# Reading a minibinder interface on carbonic anhydrase

A loop proline, with its rigid, nonpolar ring, sits beside a helical surface rich in charged side chains. This is the binding site on our target, a carbonic anhydrase from Alphaproteobacteria, and the binder is a 71-residue miniprotein. All structures and binding effects described here are computed, and none is measured.

Target sequence: MSAIDSLIEGYRAFRTGTYRQNEERYRALASRMQKPKALIIACCDSRADPAMVFSADPGELFVVRNVANLVPPYEPDTHYHGTSAAIEFGVTGLGIADVIVMGHARCGGIEALYESDHGNPPKGEFVSGWMSLAQGVAEDVRKTHAHLDRDAMLRQMEQRAVLSSLEMLRTFPFIREREADGRVRLHGWFYGIGSGVLSVYDRTHDRFIDVPDKD

Starting binder: GLEEAKRRLERQGLVVIRRGDRLPVRSPLSPSSPQSEMAARWTYEYAQYLAHKFNLDVEAEGDTTYLRVKQ

Here is the predicted structure of the unmutated complex.
């Protein structure tokens, strides 16, 4: 069975099962403006899909995905800014109050950045340019964590890239204004694709804290 | 270069007076403001971005961050 045939079979199972069983809910969602609970900036990595990780129903999350869950700075110009447009639409257009940057373990984009920073630049024009948004993260981790082995350095870079994206969100004036008066809250989350564990950045102690299975 | 970085800083309200081969990057908030640490964090992060984009160095002198032409 081809990949395309497999996807079509999955759609048919959804259309004849889940959709039919929830048809009123789906039609209601289409008849009104969406009201997502949160805006999530996540990686394209197939193992870190926010809807799956959070068991989200349709309409609950406003999701933008890119390589390594990066946020470019606020630079409104004539170039195409897909992540920035989604942030603007979600925050100012939909009034979303909780904005989450979710990073994940074993990020291929962060690995490419690590290799480039260690003399092994990856091939490809778009990924290297995009990952340069986090070049400061790579430099800081290399200088302050030089004693760590490769996997530990990668983990530091993955987590610090989440923090870097949070600061890049603050380059958006409408984010700063809304954060200052409490209409918006920014969150740094980290998902272990191997363990299934979510951790949340604690600014007071400057570390990610695991979310327990039970309160 | 420095002139392009200066324009980007000005768009963010990070007012600067260029000092030769250096460009100060200032927090938009007073050091006494309750949000001053957060403002310092995002302005430093943005300065790092500009430095990479325009092939500049980031350096600190006291509590001020500078962008400088590479030596």
């Amino acid at each position: 069975m081809s990949a395309i045939d497999s996807l079509i079979e999955g759609y048919r199972a959804f259309r004849t099962g889940t959709y039919r069983q929830n048809e009123e809910r789906y039609r209601a969602l289409a008849s009104r403006m969406q009201k997502p609970k949160a805006l999530i900036i996540a990686c394209c990595d197939s193992r870190a899909d926010p809807a799956m990780v959070f068991s989200a129903d349709p309409g609950e999350l406003f999701v933008v995905r890119n390589v390594a869950n990066l946020v470019p700075p606020y630079e409104p110009d004539t170039h195409y800014h897909g992540t920035s447009a989604a942030i603007e639409f979600g925050v100012t257009g939909l009034g979303i109050a909780d904005v989450i940057v979710m990073g994940h373990a074993r990020c291929g984009g962060i690995e490419a950045l690590y290799e480039s920073d260690h003399g092994n630049p990856p091939k490809g024009e778009f990924v290297s340019g995009w990952m340069s948004l986090a070049q400061g993260v790579a430099e800081d981790v290399r200088k302050t964590h030089a004693h760590l082995d490769r996997d530990a350095m990668l983990r530091q870079m993955e987590q610090r890239a989440v923090l870097s994206s949070l600061e890049m969100l603050r380059t958006f004036p409408f984010i700063r204004e809304r954060e200052a008066d409490g209409r918006v809250r920014l969150h740094g989350w980290f998902y272990g694709i191997g363990s299934g564990v979510l951790s949340v950045y604690d600014r007071t102690h400057d570390r990610f804290i695991d979310v327990p299975d039970k309160d | 270069g420095l002139e392009e970085a200066k324009r980007r800083l000005e768009r963010q309200g990070l007012v600067v007076i260029r000092r030769g081969d250096r460009l100060p990057v200032r927090s938009p908030l007073s050091p006494s403001s309750p949000q001053s640490e957060m403002a310092a964090r995002w302005t430093y992060e943005y300065a790092q971005y500009l430095a990479h984009k325009f092939n500049l160095d980031v350096e600190a002198e006291g509590d001020t961050t500078y962008l400088r032409v590479k030596q």

Each design is made from the best one so far, called the parent, and compared with it. Changes are always to the binder.

## The aromatic face and its neighbouring helix

Problem 1. What follows from combining Arg8→Asn in helix 1 with Trp42→Tyr and Tyr44→Gln in helix 2?

Solution. Predicted affinity decreases sharply. In the parent, Arg8 forms a salt bridge with target Glu75, Trp42 lies against target Glu167, Arg170, Thr171 and Arg176, and Tyr44 grazes target Asp140. The variant cannot be placed reliably, and no single change can be blamed.

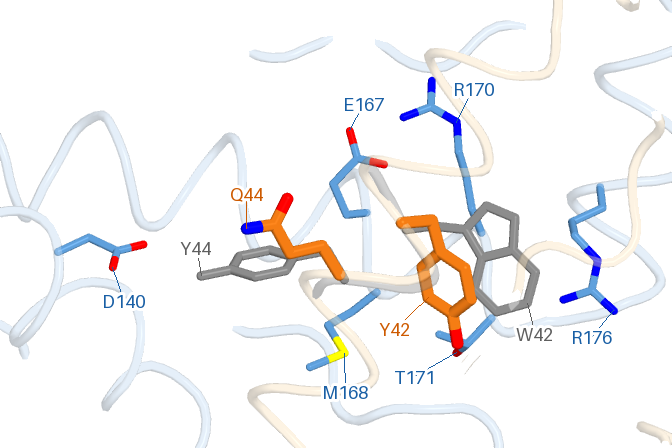
Trp42→Tyr and Tyr44→Gln overlaid on the parent's pose, with old side chains gray, new ones orange and target residues, including Asp140, Glu167 and Arg170, blue. Only one of the repeated predictions is pictured each time, with dashes for its possible hydrogen bonds; the text follows the consensus of the predictions, so the two can differ.

Problem 2. How does Tyr46→Gln in helix 2 fare?

Solution. It is expected to be a much weaker binder. Tyr46 rests against target Pro73 and Thr171, a surface that a flexible, polar glutamine probably covers poorly. No dependable binding geometry emerges.

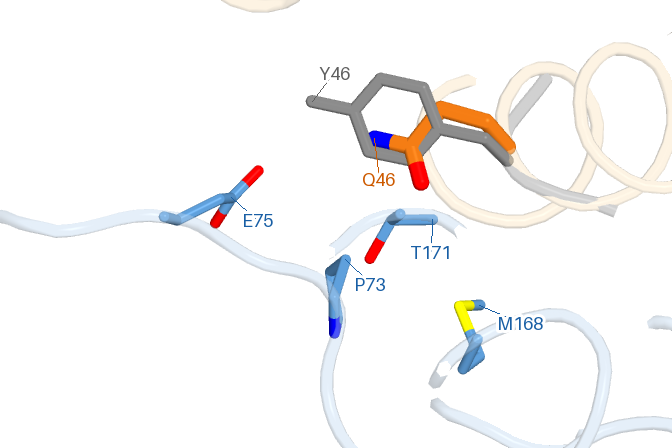
Tyr46→Gln overlaid on the parent's pose, near target Pro73 and Thr171.

Problem 3. What does Arg8→Leu do in helix 1?

Solution. It is predicted to destabilize the complex severely, leaving the binder's placement uncertain. Leucine has no charge to offer target Glu75, which suggests that the parent's salt bridge matters.

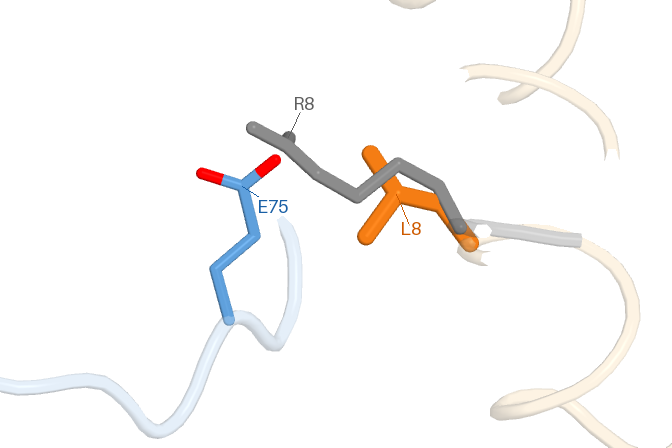
Arg8→Leu beside target Glu75.

Problem 4. What happens with Arg26→Ala in strand 2, plus Met38→Ser and Glu45→Asp in helix 2?

Solution. The design underperforms badly in silico. Arg26 has no lasting target contact, but Met38 touches target Arg170, and Glu45 lies against target Ser164 and Glu167, hydrogen bonding to the serine. Shorter side chains may fail to reach, though without a trustworthy structure the three effects cannot be separated.

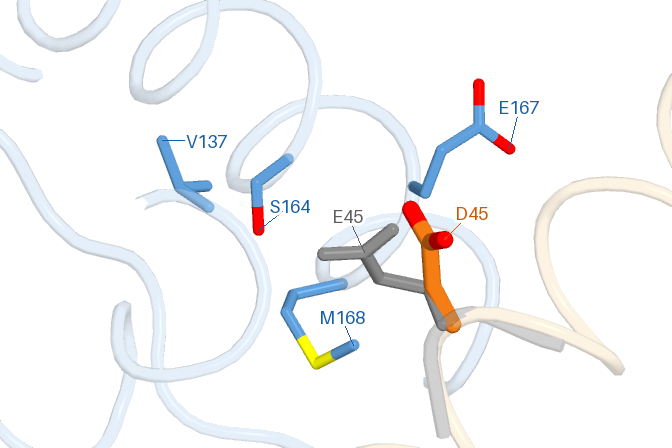
Glu45→Asp among target Val137, Ser164, Glu167 and Met168.

Problem 5. What is the effect of Trp42→Asn alone?

Solution. Predicted affinity decreases steeply. The broad indole spans target Glu167, Arg170, Thr171 and Arg176, and a small amide presumably cannot replace that surface. The variant finds no convincing fit.

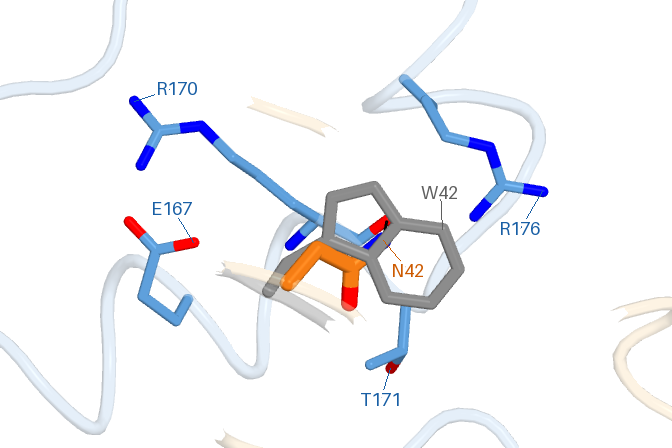
Trp42→Asn with target Glu167, Arg170, Thr171 and Arg176.

Problem 6. How does Tyr46→Thr compare with the parent?

Solution. It is expected to be a far weaker binder, with no reliable placement. Threonine, like glutamine, lacks the ring that meets target Pro73 and Thr171, so both results point to a need for a large, flat side chain.

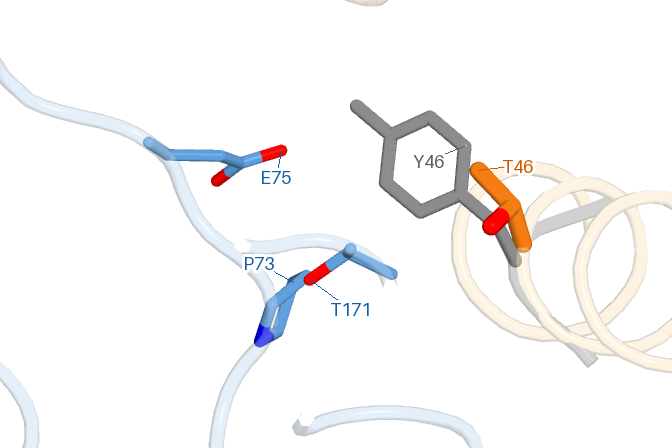
Tyr46→Thr overlaid on the parent's pose, near target Pro73, Glu75 and Thr171.

Problem 7. One turn along helix 2, what does Tyr49→Arg do?

Solution. It is predicted to destabilize the complex greatly. Tyr49 nestles among target Pro73, Glu75, Leu133 and Met168 and hydrogen bonds to Glu75. Arginine could in principle pair with that glutamate, but its charge probably suits the nonpolar neighbours poorly, and no credible arrangement appears.

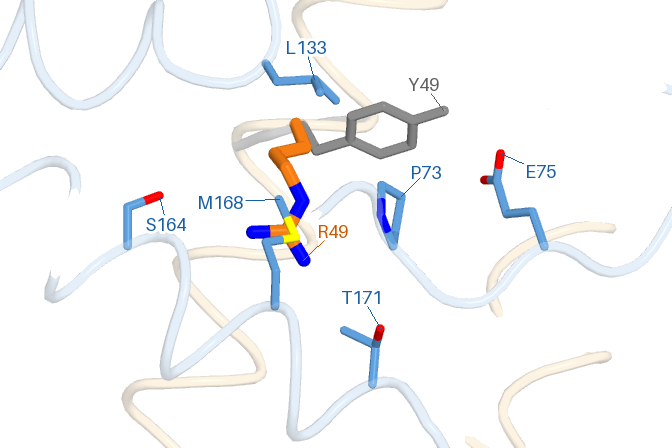
Tyr49→Arg overlaid on the parent's pose, among target Pro73, Glu75, Leu133 and Met168.

Problem 8. What comes of reversing a charge with Arg8→Glu?

Solution. The design underperforms heavily in silico, and its position is unresolved. The salt bridge to target Glu75 would give way to two neighbouring acids. Since neutral leucine also fares badly, losing the arginine may be explanation enough, even without repulsion.

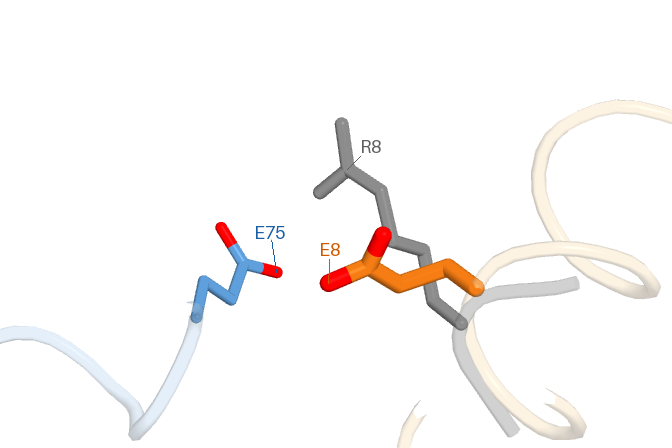
Arg8→Glu overlaid on the parent's pose, beside target Glu75.

## The middle and start of helix 2

Problem 9. How does Glu45→Thr, midway along helix 2, affect the design?

Solution. Predicted affinity increases greatly, and this design becomes the parent. Thr45 still lies against target Ser164 and Glu167, though the hydrogen bond to Ser164 goes. Removing an acid beside Glu167 plausibly relieves repulsion, which the earlier aspartate would have retained.

Contacts also shift elsewhere. Binder Pro28 reaches target Arg176, and binder Leu29 reaches target Arg170 and Arg176. Binder Arg41 and Trp42 lose packing against target Glu167, and Trp42 also eases off Arg176.

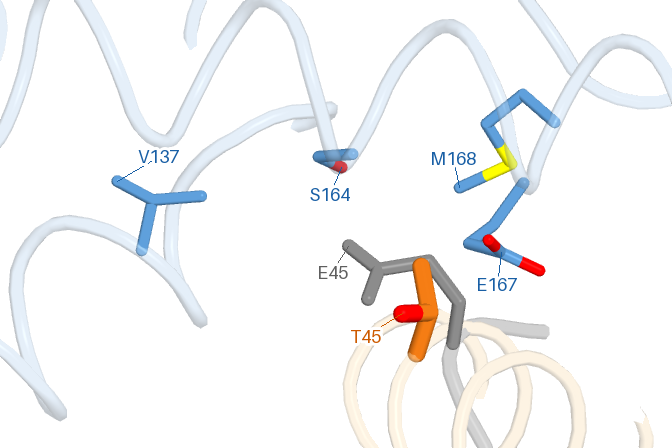
Glu45→Thr among target Val137, Ser164, Glu167 and Met168.

Problem 10. What results from Ser33→Asp in a loop, with Ser36→Ala and Met38→Arg early in helix 2?

Solution. The design is expected to be a stronger binder, and all three changes carry forward. Met38 only brushes the target in the parent, whereas Arg38 lies against target Arg170 and forms a salt bridge with target Glu179. That pairing may outweigh the like charge of Arg170.

Binder positions 33 and 36 make no persistent contact before or after, but could help shape the start of the helix, so credit remains unassigned. Among other shifts, binder Gln35 gains a hydrogen bond to the backbone of target Ala180.

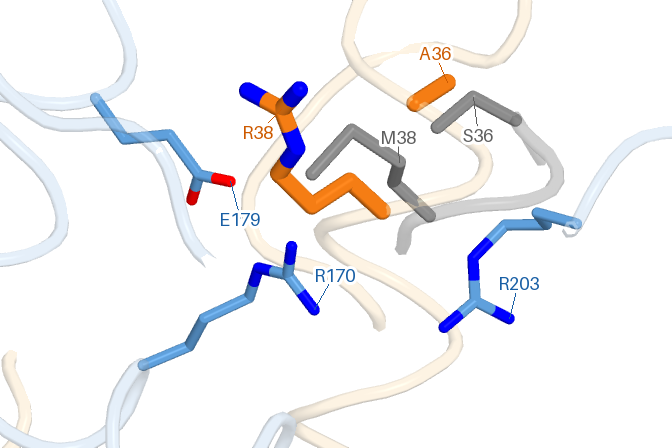
Met38→Arg and Ser36→Ala with target Arg170, Glu179 and Arg203.

## Along helix 2 and out to strand 2

Problem 11. What do Glu3→Ala in helix 1, Ser32→Ala in a loop and Gln48→Leu in helix 2 do together?

Solution. Predicted affinity decreases. Leu48 keeps the contact with target Gly136 but loses glutamine's hydrogen bond to target Asp140. The other two positions have no regular target contact in either design, yet their changes could act through the binder's own fold.

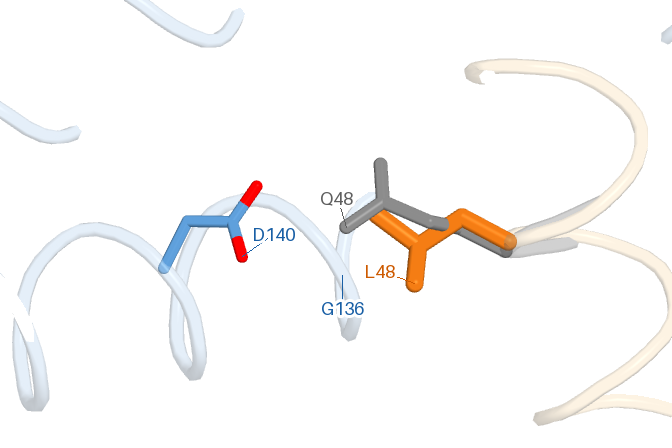
Gln48→Leu beside target Gly136 and Asp140.

Problem 12. How does Tyr49→Arg behave in the current parent?

Solution. Again it is expected to be a much weaker binder, with no settled geometry. The changes adopted since the earlier attempt apparently cannot make up for losing the ring among target Pro73, Leu133 and Met168 and its hydrogen bond to Glu75.

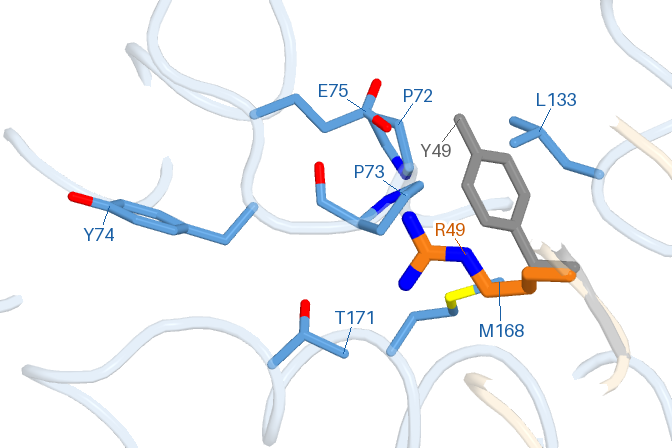
Tyr49→Arg overlaid on the parent's pose, near target Pro73, Tyr74, Glu75, Leu133 and Met168.

Problem 13. What does Gln48→Ile do by itself?

Solution. Predicted affinity is about unchanged, and the parent stays. Isoleucine only skims target Gly136 and cannot hydrogen bond to target Asp140, while binder Thr45 loses contact with target Met168. The Asp140 bond thus seems dispensable, which cautions against blaming its loss for the result in Problem 11.

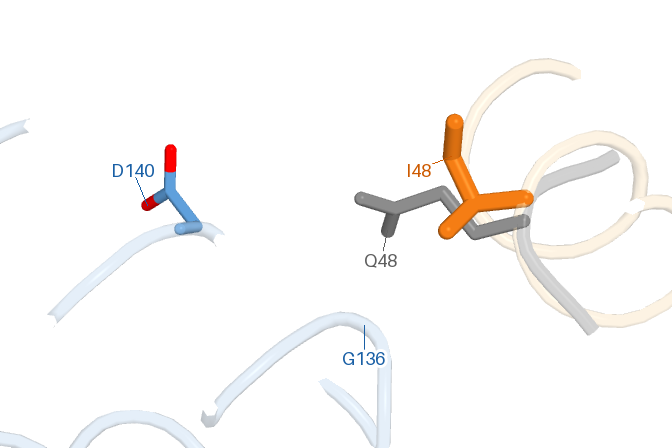
Gln48→Ile beside target Gly136 and Asp140.

Problem 14. What follows from Trp42→Glu?

Solution. It is predicted to destabilize the complex strongly. In this parent, Trp42 once more spans target Glu167, Arg170, Thr171 and Arg176, with a backbone hydrogen bond to Glu167. Glutamate yields no reliable fit despite the nearby arginines, and as with asparagine, the missing indole surface is the likely cause.

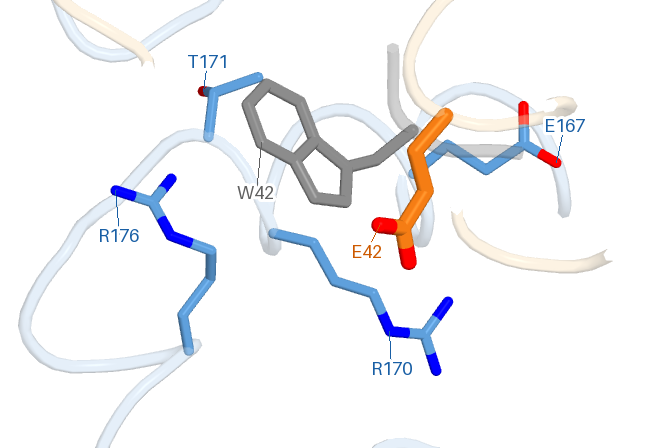
Trp42→Glu with target Glu167, Arg170, Thr171 and Arg176.

Problem 15. Late in helix 2, how does His52→Asn fare?

Solution. It performs on a par with the parent in silico and is not kept. Histidine leans on target Ser132 and Gln135. Asparagine retains the Gln135 contact and hydrogen bonds to the Ser132 backbone, apparently an even trade.

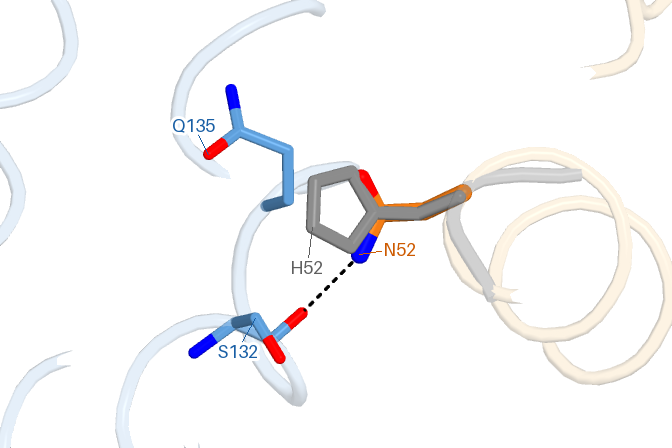
His52→Asn beside target Ser132 and Gln135.

Problem 16. What is the effect of Tyr49→Gln?

Solution. The design underperforms in silico, though less drastically than with arginine. Gln49 still touches target Pro73 and Met168 but loses Leu133 and Glu75, including the hydrogen bond. A neutral side chain seems easier to accommodate here than a charged one, while tyrosine fills the space best.

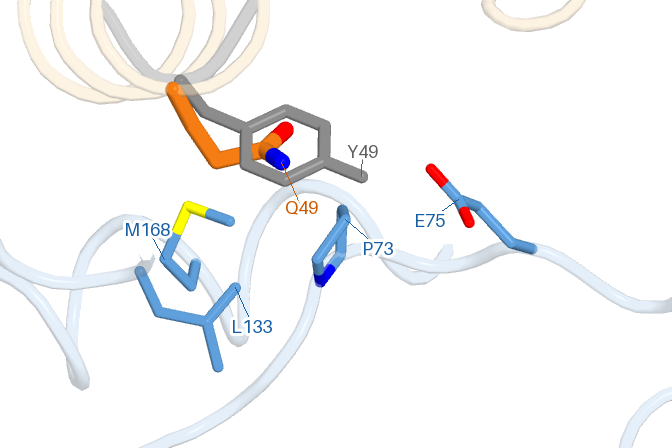
Tyr49→Gln among target Pro73, Glu75, Leu133 and Met168.

Problem 17. What does Arg22→Glu do in strand 2?

Solution. It is predicted to stabilize the complex, and the change carries forward. Neither side chain holds a contact with the target, and binder Gln35 loses its contacts with target Ala180, so the contacts do not explain the gain. A longer-range charge effect is one possibility.

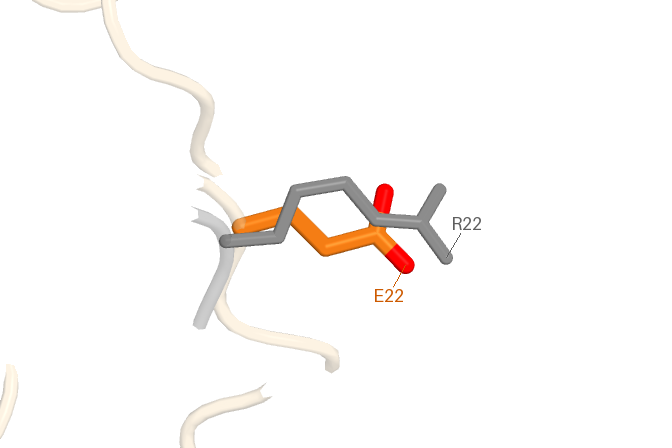
Arg22→Glu, with no target residue close enough to draw.

Problem 18. How does Gln48→Lys compare with the parent?

Solution. It is expected to be a weaker binder. Lysine stays against target Gly136 and forms salt bridges with target Glu139 and Asp140, replacing glutamine's hydrogen bonds to Asp140 and the Gly136 backbone. Binder His52 also loses contact with target Ser132. Since isoleucine is tolerated without hydrogen bonds, the cost may lie in accommodating lysine's charge or in that neighbouring shift.

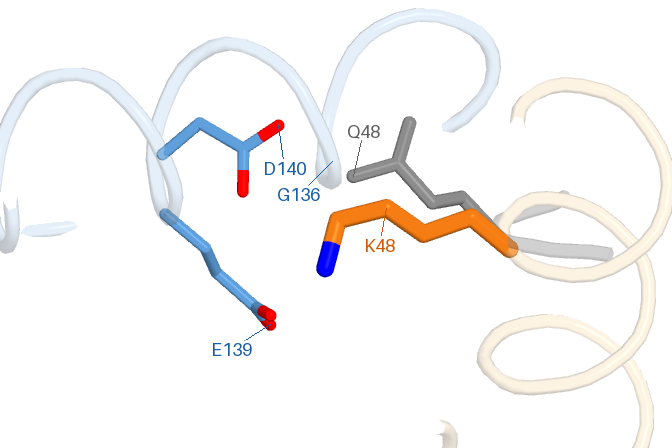
Gln48→Lys with target Gly136, Glu139 and Asp140.

## The whole interface

The best design comes from Problem 17. It carries Arg22→Glu, Ser33→Asp, Ser36→Ala, Met38→Arg and Glu45→Thr, has a confidently modelled interface, and far outperforms the start in silico.

Final binder: GLEEAKRRLERQGLVVIRRGDELPVRSPLSPSDPQAERAARWTYTYAQYLAHKFNLDVEAEGDTTYLRVKQ

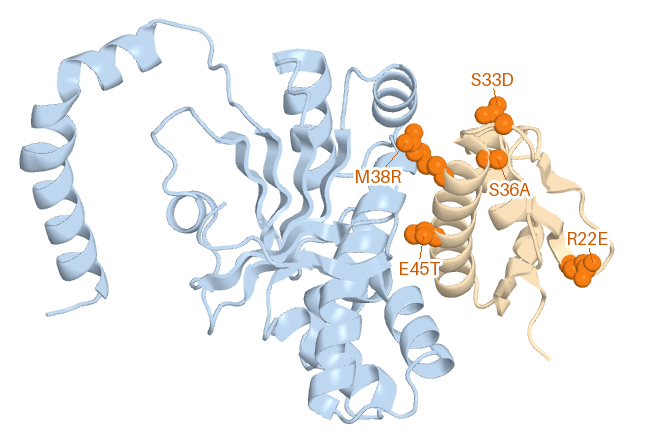
The final complex, with the target pale blue, the binder pale orange and side chains that differ from the start as orange spheres.

The predictions favor a binder with an aromatic face on helix 2: Trp42 across target Glu167, Arg170, Thr171 and Arg176, Tyr46 against target Pro73 and Thr171, and Tyr49 among target Pro73, Glu75, Leu133 and Met168. They also favor binder Arg8 opposite target Glu75, and a compact, neutral threonine at binder position 45 beside target Glu167. Binder Arg38 near target Glu179 is supported only as part of a group, and binder Glu22 helps for reasons that remain unclear.

Binder positions 48 and 52 allow some latitude, accepting isoleucine and asparagine respectively. The predictions disfavor replacing the three aromatics with polar or charged side chains, removing Arg8, or keeping an acid at position 45. They also disfavor lysine at position 48, where new salt bridges come with lower predicted affinity.